Biochemist: The target is an XRE family transcriptional regulator from Streptomyces: MRPKYPKHRLVSPDLLKLLMKRTGTGREVSVRDLADIVGVPHQTIGHLTAGTRIDVDGGLAHRIAAAIGVDDAILWIPVQRAGLMLLGAAADDRTTADPQATVA

The starting binder is a nanobody: QVQLVESGGGLVQAGGTLKLSCAASGSISGIVIMAWYRQAPGKQRELVASIILDDLIKYADSVKGRFTISKDNAENTLYLRMNSLKPEDTAVYYCKALDIDGRRISHYWGQGTQVTVSS

Predicted starting complex, target first:
């Protein structure tokens, strides 16, 4: 598996849900609305808001941040070569704890 | 409306320490993110550190282990303690608040404080 962009991990499903209720237009953006805007199945967004699958391709991460109206770095943390580096813990999404993904 | 006032920048020798402050005032109950950004000459502005929902702390890889973000909720002041400073940390540092009180996402910025690290 070779992603076109490095994988990115959502830093907070709670933040994403909160920001979906308060877009730059003042209109709520539903899971289906966001999925349509960024061009993915709605369950992809559903997994992000539920916190069950929170790693996405960097291109999708950018499109989500742009649709919400925030910088990529607010919502996402880069996860360097996630397919090569399976950590038994979620430690690298808390403080960039895994040396290859976040300390490099 | 949110007002952000930064202080604490200056000239410091490599290996040194600085502490930046950002006092927030106004209608601050809707703030969900406070963050430090920096912009070096000729470069794009970058996120340095953020506090999300008064809980989750995130750092840029380039500053992790050297910088500490914190917030004093009684004083509504965001801090950035910068240790082991390097010449590449030289930049204008900006405080940012992201506010959702109302019908839209609002972005507030301070005016910036210069940090210069000499070798």
């Amino acid at each position: 598996m070779r992603p076109k962009y490095p994988k990115h991990r959502l830093v907070s499903p709670d933040l994403l849900k909160l920001l979906m209720k308060r877009t730059g237009t003042g209109r709520e953006v539903s899971v289906r609305d966001l999925a349509d805007i960024v061009g993915v199945p709605h369950q992809t967004i559903g997994h992000l808001t539920a916190g069950t699958r929170i790693d996405v391709d960097g291109g999708l991460a950018h499109r989500i941040a742009a649709a919400i109206g925030v910088d990529d770095a607010i919502l996402w943390i880069p996860v360097q070569r996630a397919g090569l580096m399976l950590l038994g813990a979620a430690a690298d999404d808390r403080t960039t704890a895994d040396p290859q993904a976040t300390v490099a | 409306q949110v007002q952000l006032v930064e202080s604490g920048g200056g000239l410091v020798q490599a290996g040194g320490t600085l502490k930046l402050s950002c006092a927030a005032s106004g209608s601050i109950s809707g703030i969900v993110i406070m963050a430090w950004y920096r912009q070096a000459p000729g470069k794009q502005r970058e996120l340095v550190a953020s506090i999300i929902l008064d809980d989750l702390i995130k750092y840029a890889d380039s500053v992790k282990g050297r910088f500490t973000i914190s917030k004093d909720n009684a004083e509504n002041t965001l801090y950035l303690r910068m240790n082991s400073l390097k010449p590449e940390d030289t930049a204008v540092y900006y405080c940012k608040a992201l506010d959702i009180d109302g019908r839209r996402i609002s972005h507030y910025w301070g005016q910036g404080t210069q940090v210069t690290v000499s070798s």

Where do they meet?

Structural biologist: On a helical patch of the target that includes Leu15, Leu18, Leu19 and Ile74, bordered by loops carrying Val11, Arg22 to Gly26, and Gly69 to Asp71. All three binder CDRs and some framework take part; numbering is sequential, not an antibody scheme. Every structure and outcome here is computed rather than measured, and may be mistaken.

Biochemist: Each trial is compared with the best design so far, the template. Do Leu56 to Ile and Ile105 to Asn together improve predicted affinity?

Structural biologist: Yes, predicted affinity improves, and both enter the template. The pose shifts, and CDR2 residue 56 moves from the target's Val11 to Ser12. In CDR3, Ile105 packs against the target's Leu19, Arg22 and Thr23; Asn keeps Leu19 and hydrogen-bonds to the backbone of Arg22, Thr23 and Ile68. An amide suits exposed backbone, but neither edit can be credited alone.

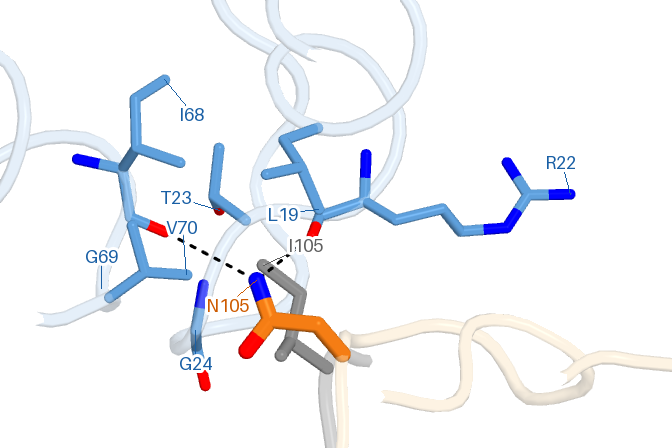
Ile105 to Asn near the target's Leu19, Arg22, Thr23 and Ile68, with the old side chain gray, the new orange and target residues blue. These views use one predicted model apiece and draw its polar contacts as dashes; the text follows the consensus of the predictions, so the two can differ.

Biochemist: Tell me if Gly102 to Asp, in CDR3, compromises modelled binding.

Structural biologist: Yes, modelled binding is compromised. The glycine's backbone hydrogen-bonds to the target's Arg22, while the variant has no reliable pose. Despite the attractive charge pairing, the loop may need glycine's flexibility.

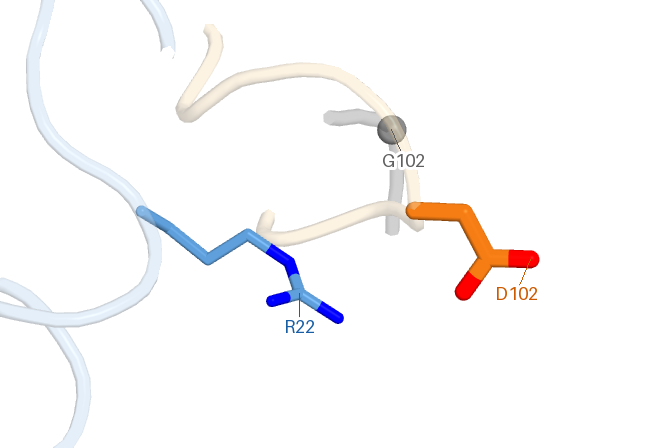
Gly102 to Asp beside the target's Arg22, overlaid on the template's pose.

Biochemist: Does Arg104 to Leu, also in CDR3, help or is it a liability?

Structural biologist: It's predicted to be a serious liability. Arginine lies along the target's Gly24 and Thr25; with leucine, no convincing complex emerges. A short, greasy side chain may suit that polar loop poorly.

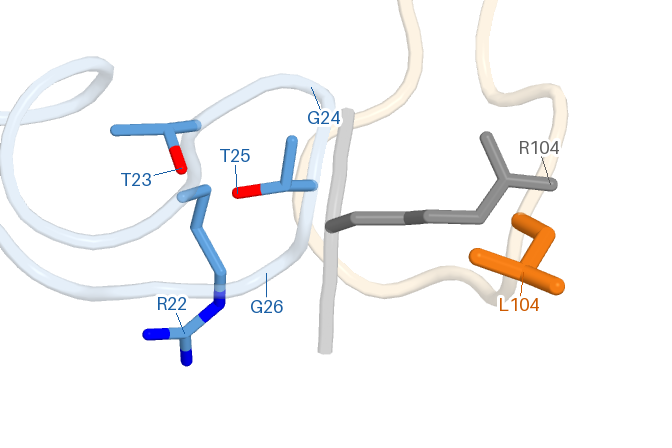
Arg104 to Leu near the target's Gly24 and Thr25, overlaid on the template's pose.

Biochemist: Does Arg104 to Trp raise the expected affinity?

Structural biologist: No, expected affinity drops, and the pose is again uncertain. Bulk alone apparently cannot replace a flexible, charged arginine against the target's Gly24 and Thr25.

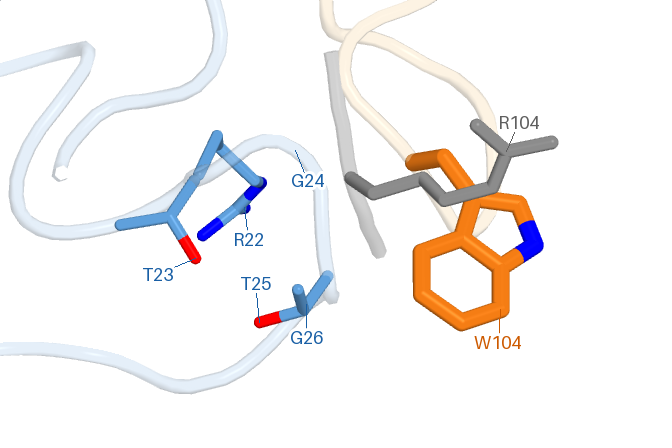
Arg104 to Trp near the target's Gly24 and Thr25, overlaid on the template's pose.

Biochemist: Do Ile56 to Trp and Ile100 to Thr together compromise it?

Structural biologist: Yes, predicted binding is badly compromised. Ile56 rests on the target's Ser12, and CDR3's Ile100 on Leu18 and Arg22. One edit adds bulk and the other removes hydrophobic surface, but the variant lacks a dependable pose and either could be responsible.

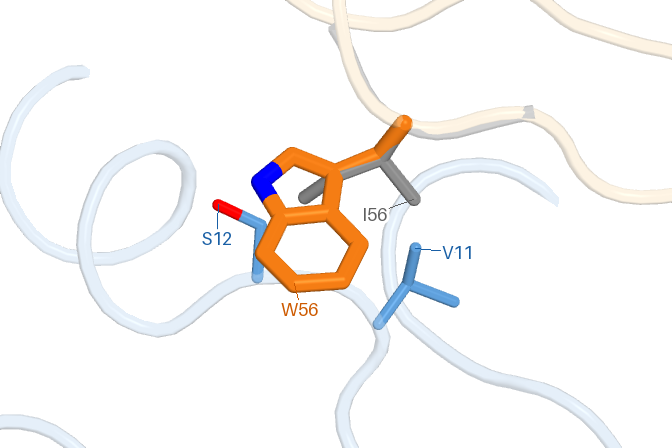
Ile56 to Trp near the target's Val11 and Ser12, overlaid on the template's pose.

Biochemist: Is Leu53 to Ile, in CDR2, a help or a liability?

Structural biologist: A major liability, by prediction. Leucine packs against the target's Asp14 and Leu15, whereas its isomer cannot be placed with confidence. Branching next to the backbone may spoil the fit to this helix.

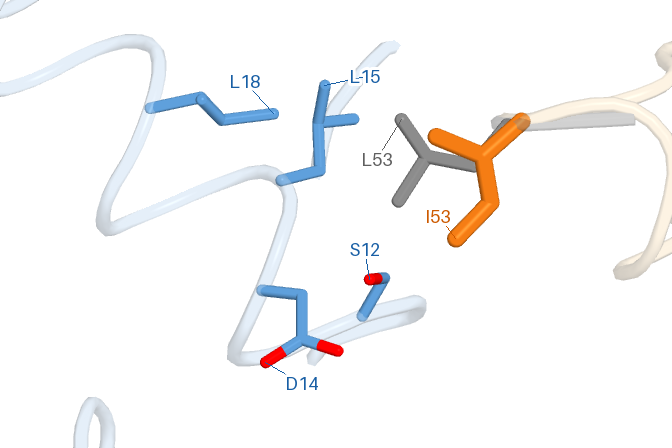
Leu53 to Ile near the target's Asp14 and Leu15, overlaid on the template's pose.

Biochemist: Does Ile56 to Phe improve computed affinity?

Structural biologist: No, computed affinity drops sharply. Isoleucine's contact with the target's Ser12 gives way to an unresolved pose. An aromatic ring may be too large here, which would also fit the tryptophan trial.

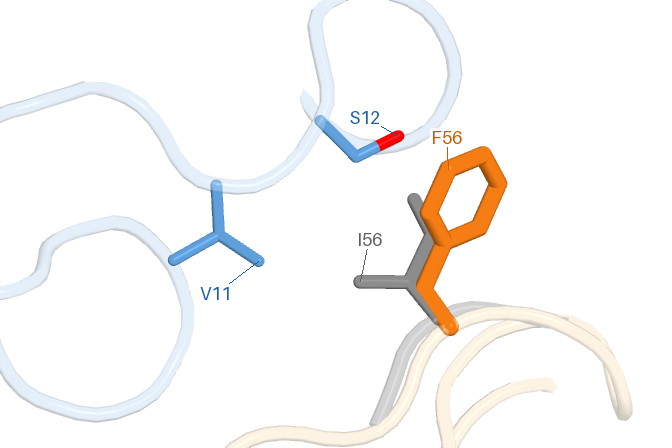
Ile56 to Phe near the target's Val11 and Ser12, overlaid on the template's pose.

Biochemist: Tell me if Ile100 to Met weakens the predicted binding.

Structural biologist: Yes, predicted binding suffers severely, with no trustworthy pose. Isoleucine packs on the target's Leu18 and Arg22, and its backbone hydrogen-bonds to Arg22. Floppier methionine may support that arrangement less well.

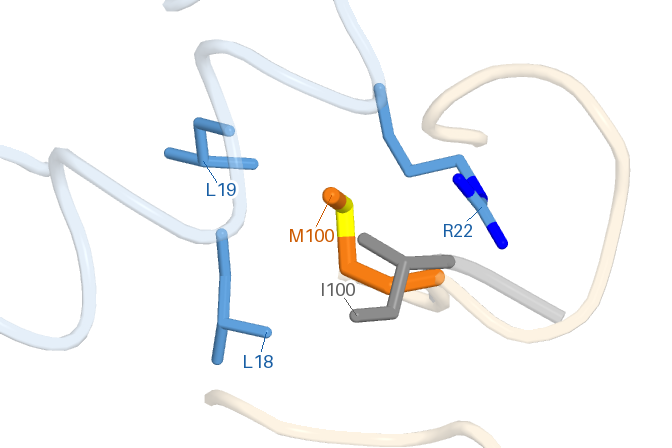
Ile100 to Met near the target's Leu18, Leu19 and Arg22, overlaid on the template's pose.

Biochemist: Does Ile33 to Val, in CDR1, help or hurt?

Structural biologist: It greatly improves modelled binding and joins the template. Both residues touch the target's Leu15 and Ile74, so the contacts don't explain the gain. Losing one carbon might relieve crowding.

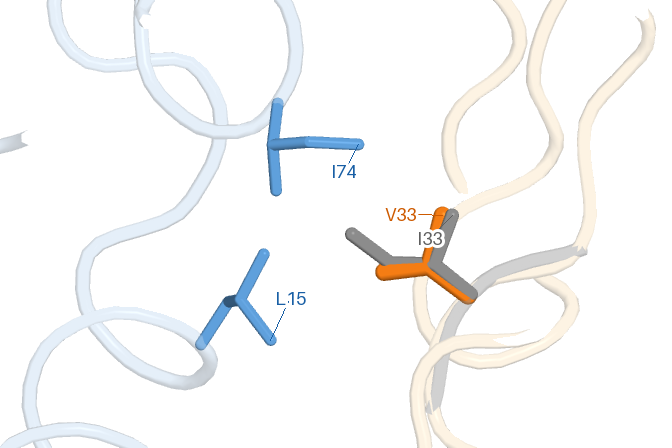
Ile33 to Val against the target's Leu15 and Ile74, with the earlier binder overlaid on the new pose.

Biochemist: Does Asn105 to Phe improve expected affinity?

Structural biologist: No, expected affinity falls. The ring touches more of the target, including Gly24, Gly69 and Val70, but asparagine's side-chain hydrogen bonds to the backbone of Arg22 and Ile68 disappear. The pose shifts, and the binder's Lys96 loses its salt bridge to the target's Asp71. Extra packing seems not to repay those losses.

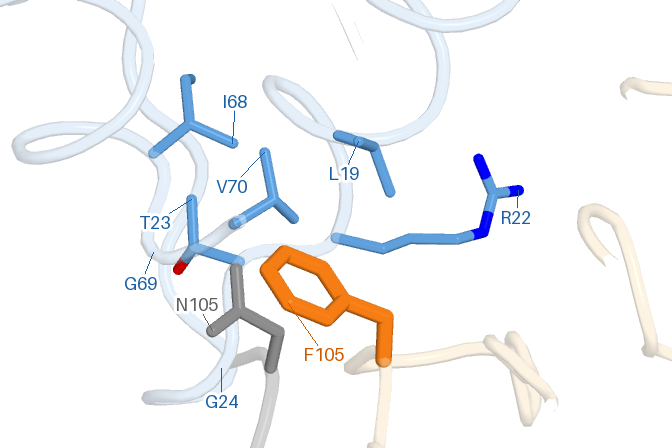
Asn105 to Phe among the target's Leu19, Arg22, Thr23, Ile68 and Val70.

Biochemist: Tell me if Lys58 to Val, in CDR2, compromises modelled binding.

Structural biologist: It doesn't; it strengthens modelled binding, so the template takes it. Lysine hydrogen-bonds to the backbone of the target's Ala73 and Trp76. In a shifted pose, valine instead packs against Val11 and Ile77, nonpolar neighbours that plausibly prefer it to a charge.

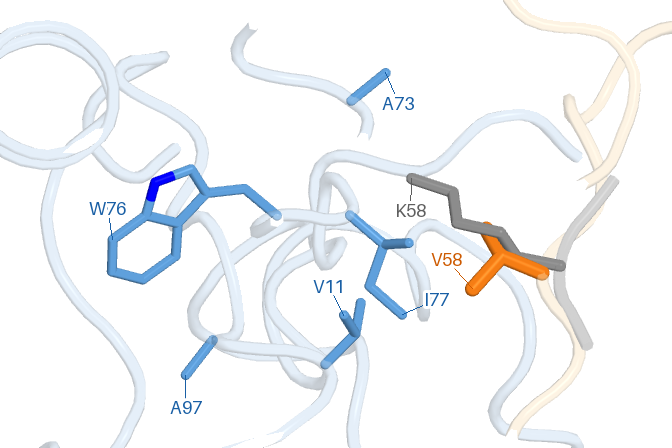
Lys58 to Val near the target's Val11, Ala73, Trp76 and Ile77.

Biochemist: Is Gly102 to Lys an improvement or a liability?

Structural biologist: A large predicted liability. The backbone hydrogen bond to the target's Arg22 goes, and lysine only grazes that residue. As the pose moves, the binder's Arg104 leaves the target's Gly24, and Asn105 loses its backbone bond to Thr23. With both charges disfavored, the trouble may be having a side chain at all.

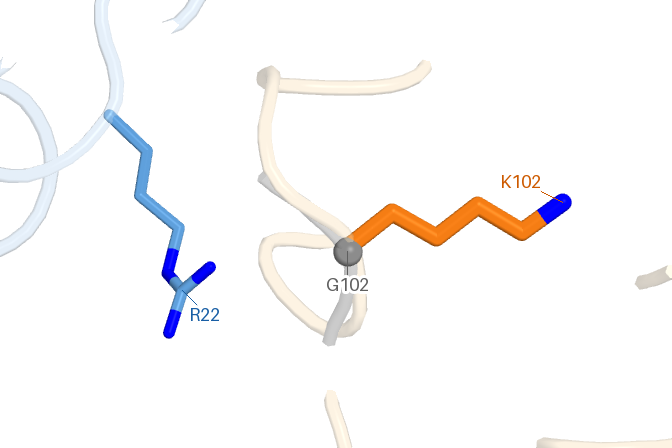
Gly102 to Lys beside the target's Arg22, with the template overlaid on the new pose.

Biochemist: Does Leu53 to Pro raise computed affinity?

Structural biologist: No, computed affinity falls steeply. Leucine spans the target's Asp14, Leu15 and Leu18; proline reaches only Leu15. The binder shifts, bringing its Asp54 near the like-charged Asp14 and pulling its Ile56 off the target's Ser12. As with isoleucine, leucine's shape seems hard to replace.

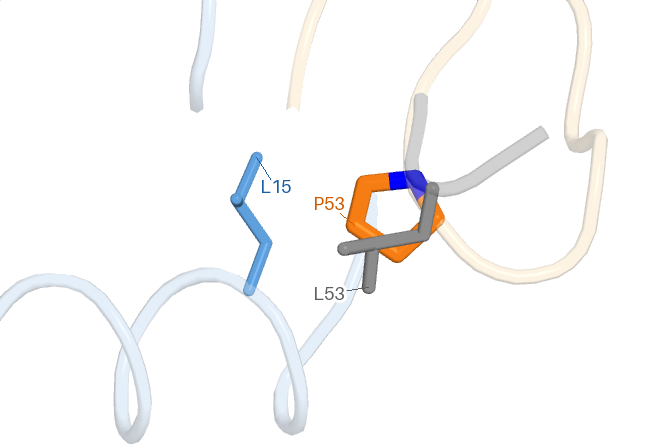
Leu53 to Pro against the target's Leu15, with the template overlaid on the new pose.

Biochemist: Does Asn105 to His compromise the predicted interaction?

Structural biologist: Yes, predicted binding weakens. Histidine hydrogen-bonds to the backbone of the target's Arg22 and Gly69, but loses asparagine's bonds to Ile68 and Thr23. The pose shifts, and the binder's Leu53 leaves the target's Leu18. Even a polar ring appears to fit less well than the small amide.

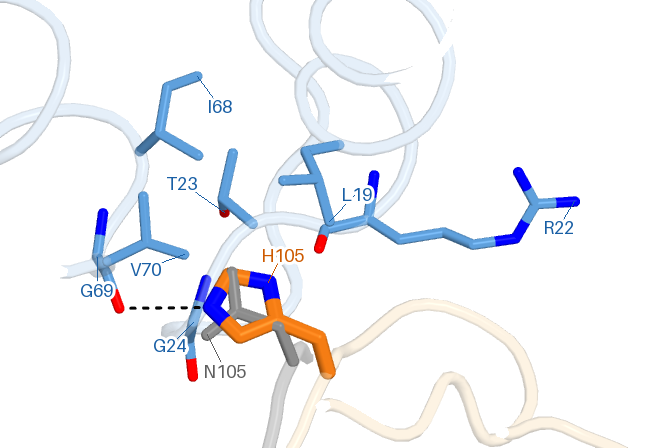
Asn105 to His among the target's Arg22, Thr23, Ile68 and Gly69, with the template overlaid on the new pose.

Biochemist: Does Ile52 to Thr, in CDR2, help or hinder?

Structural biologist: It's expected to hinder binding greatly. Isoleucine covers the target's Val11 and Leu15, which smaller, polar threonine hardly reaches. In the altered pose, the binder's Asp54 gains a hydrogen bond to the target's Ser12 but nears Asp14. Lost hydrophobic packing is the likely cost.

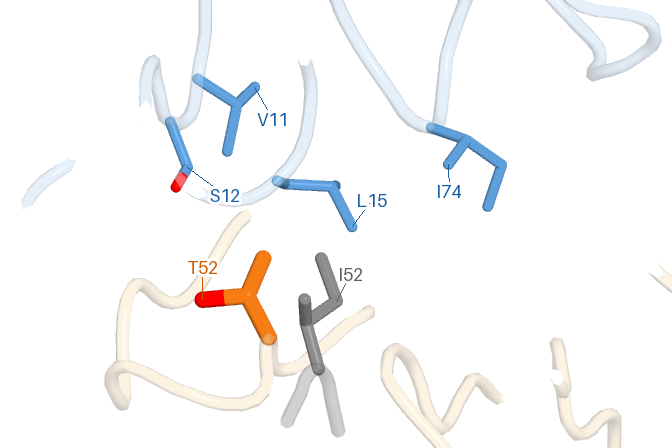
Ile52 to Thr near the target's Val11, Ser12 and Leu15.

Biochemist: Does Arg103 to Asp, in CDR3, improve modelled affinity?

Structural biologist: No, modelled affinity is about steady, and the template keeps arginine. It rests on the target's Gly26, while aspartate only brushes Gly26 and Arg22. Tolerating a charge reversal suggests this position contributes little.

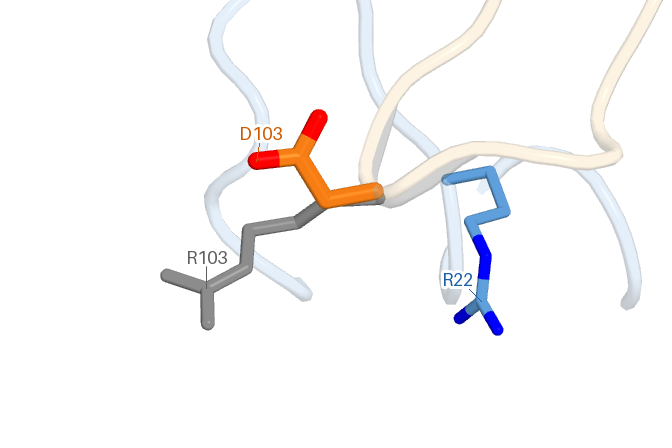
Arg103 to Asp near the target's Arg22, with the template overlaid on the new pose.

Biochemist: Tell me if Arg104 to Leu compromises predicted binding on the current template.

Structural biologist: Yes, predicted binding is again severely compromised. This time there is a pose: leucine touches the target's Gly26 and gives up arginine's packing on Gly24 and Thr25, supporting the idea that this loop prefers a long, polar partner.

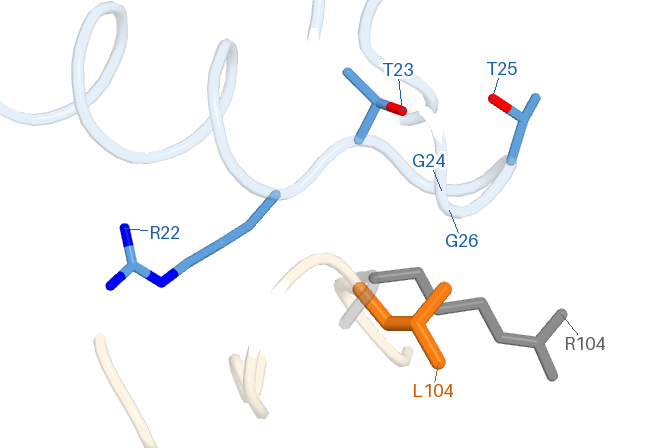
Arg104 to Leu along the target's Gly24, Thr25 and Gly26.

Biochemist: Which design is best overall?

Structural biologist: The one carrying Ile33 to Val, Leu56 to Ile, Lys58 to Val and Ile105 to Asn. It has a confidently modelled interface and is predicted to bind far better than the start: QVQLVESGGGLVQAGGTLKLSCAASGSISGIVVMAWYRQAPGKQRELVASIILDDIIVYADSVKGRFTISKDNAENTLYLRMNSLKPEDTAVYYCKALDIDGRRNSHYWGQGTQVTVSS

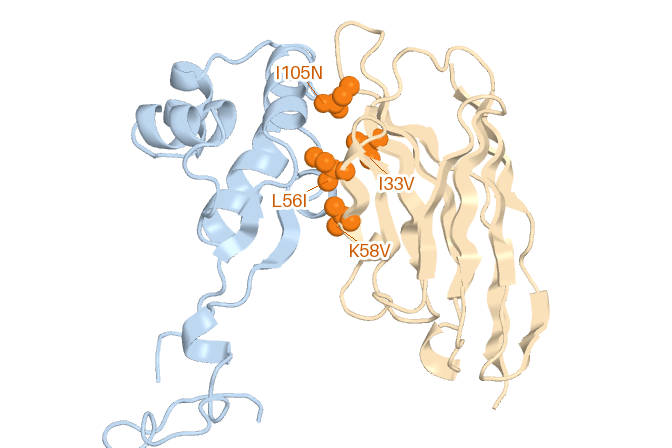
The whole final complex, with the target pale blue, the binder pale orange and side chains that differ from the start as orange spheres.

Biochemist: What does this target want from a binder?

Structural biologist: The predictions favor closely fitted aliphatic side chains over the target's Val11, Leu15, Leu18, Ile74 and Ile77, supplied by the binder's Val33, Ile52, Leu53, Val58 and Ile100. Along the target's Arg22 to Thr25, they favor the binder's Gly102, a long polar Arg104, and a small amide at 105 bonding to backbone. The binder's Tyr37 and Lys96 pair with the target's Asp71, though neither is varied, and binder position 103 looks tolerant.

In the binder, the predictions argue against rings at 56 and 105, charged side chains at 102, hydrophobic replacements at 104, and a smaller polar residue at 52. Even conservative swaps at 53 and 100 look costly.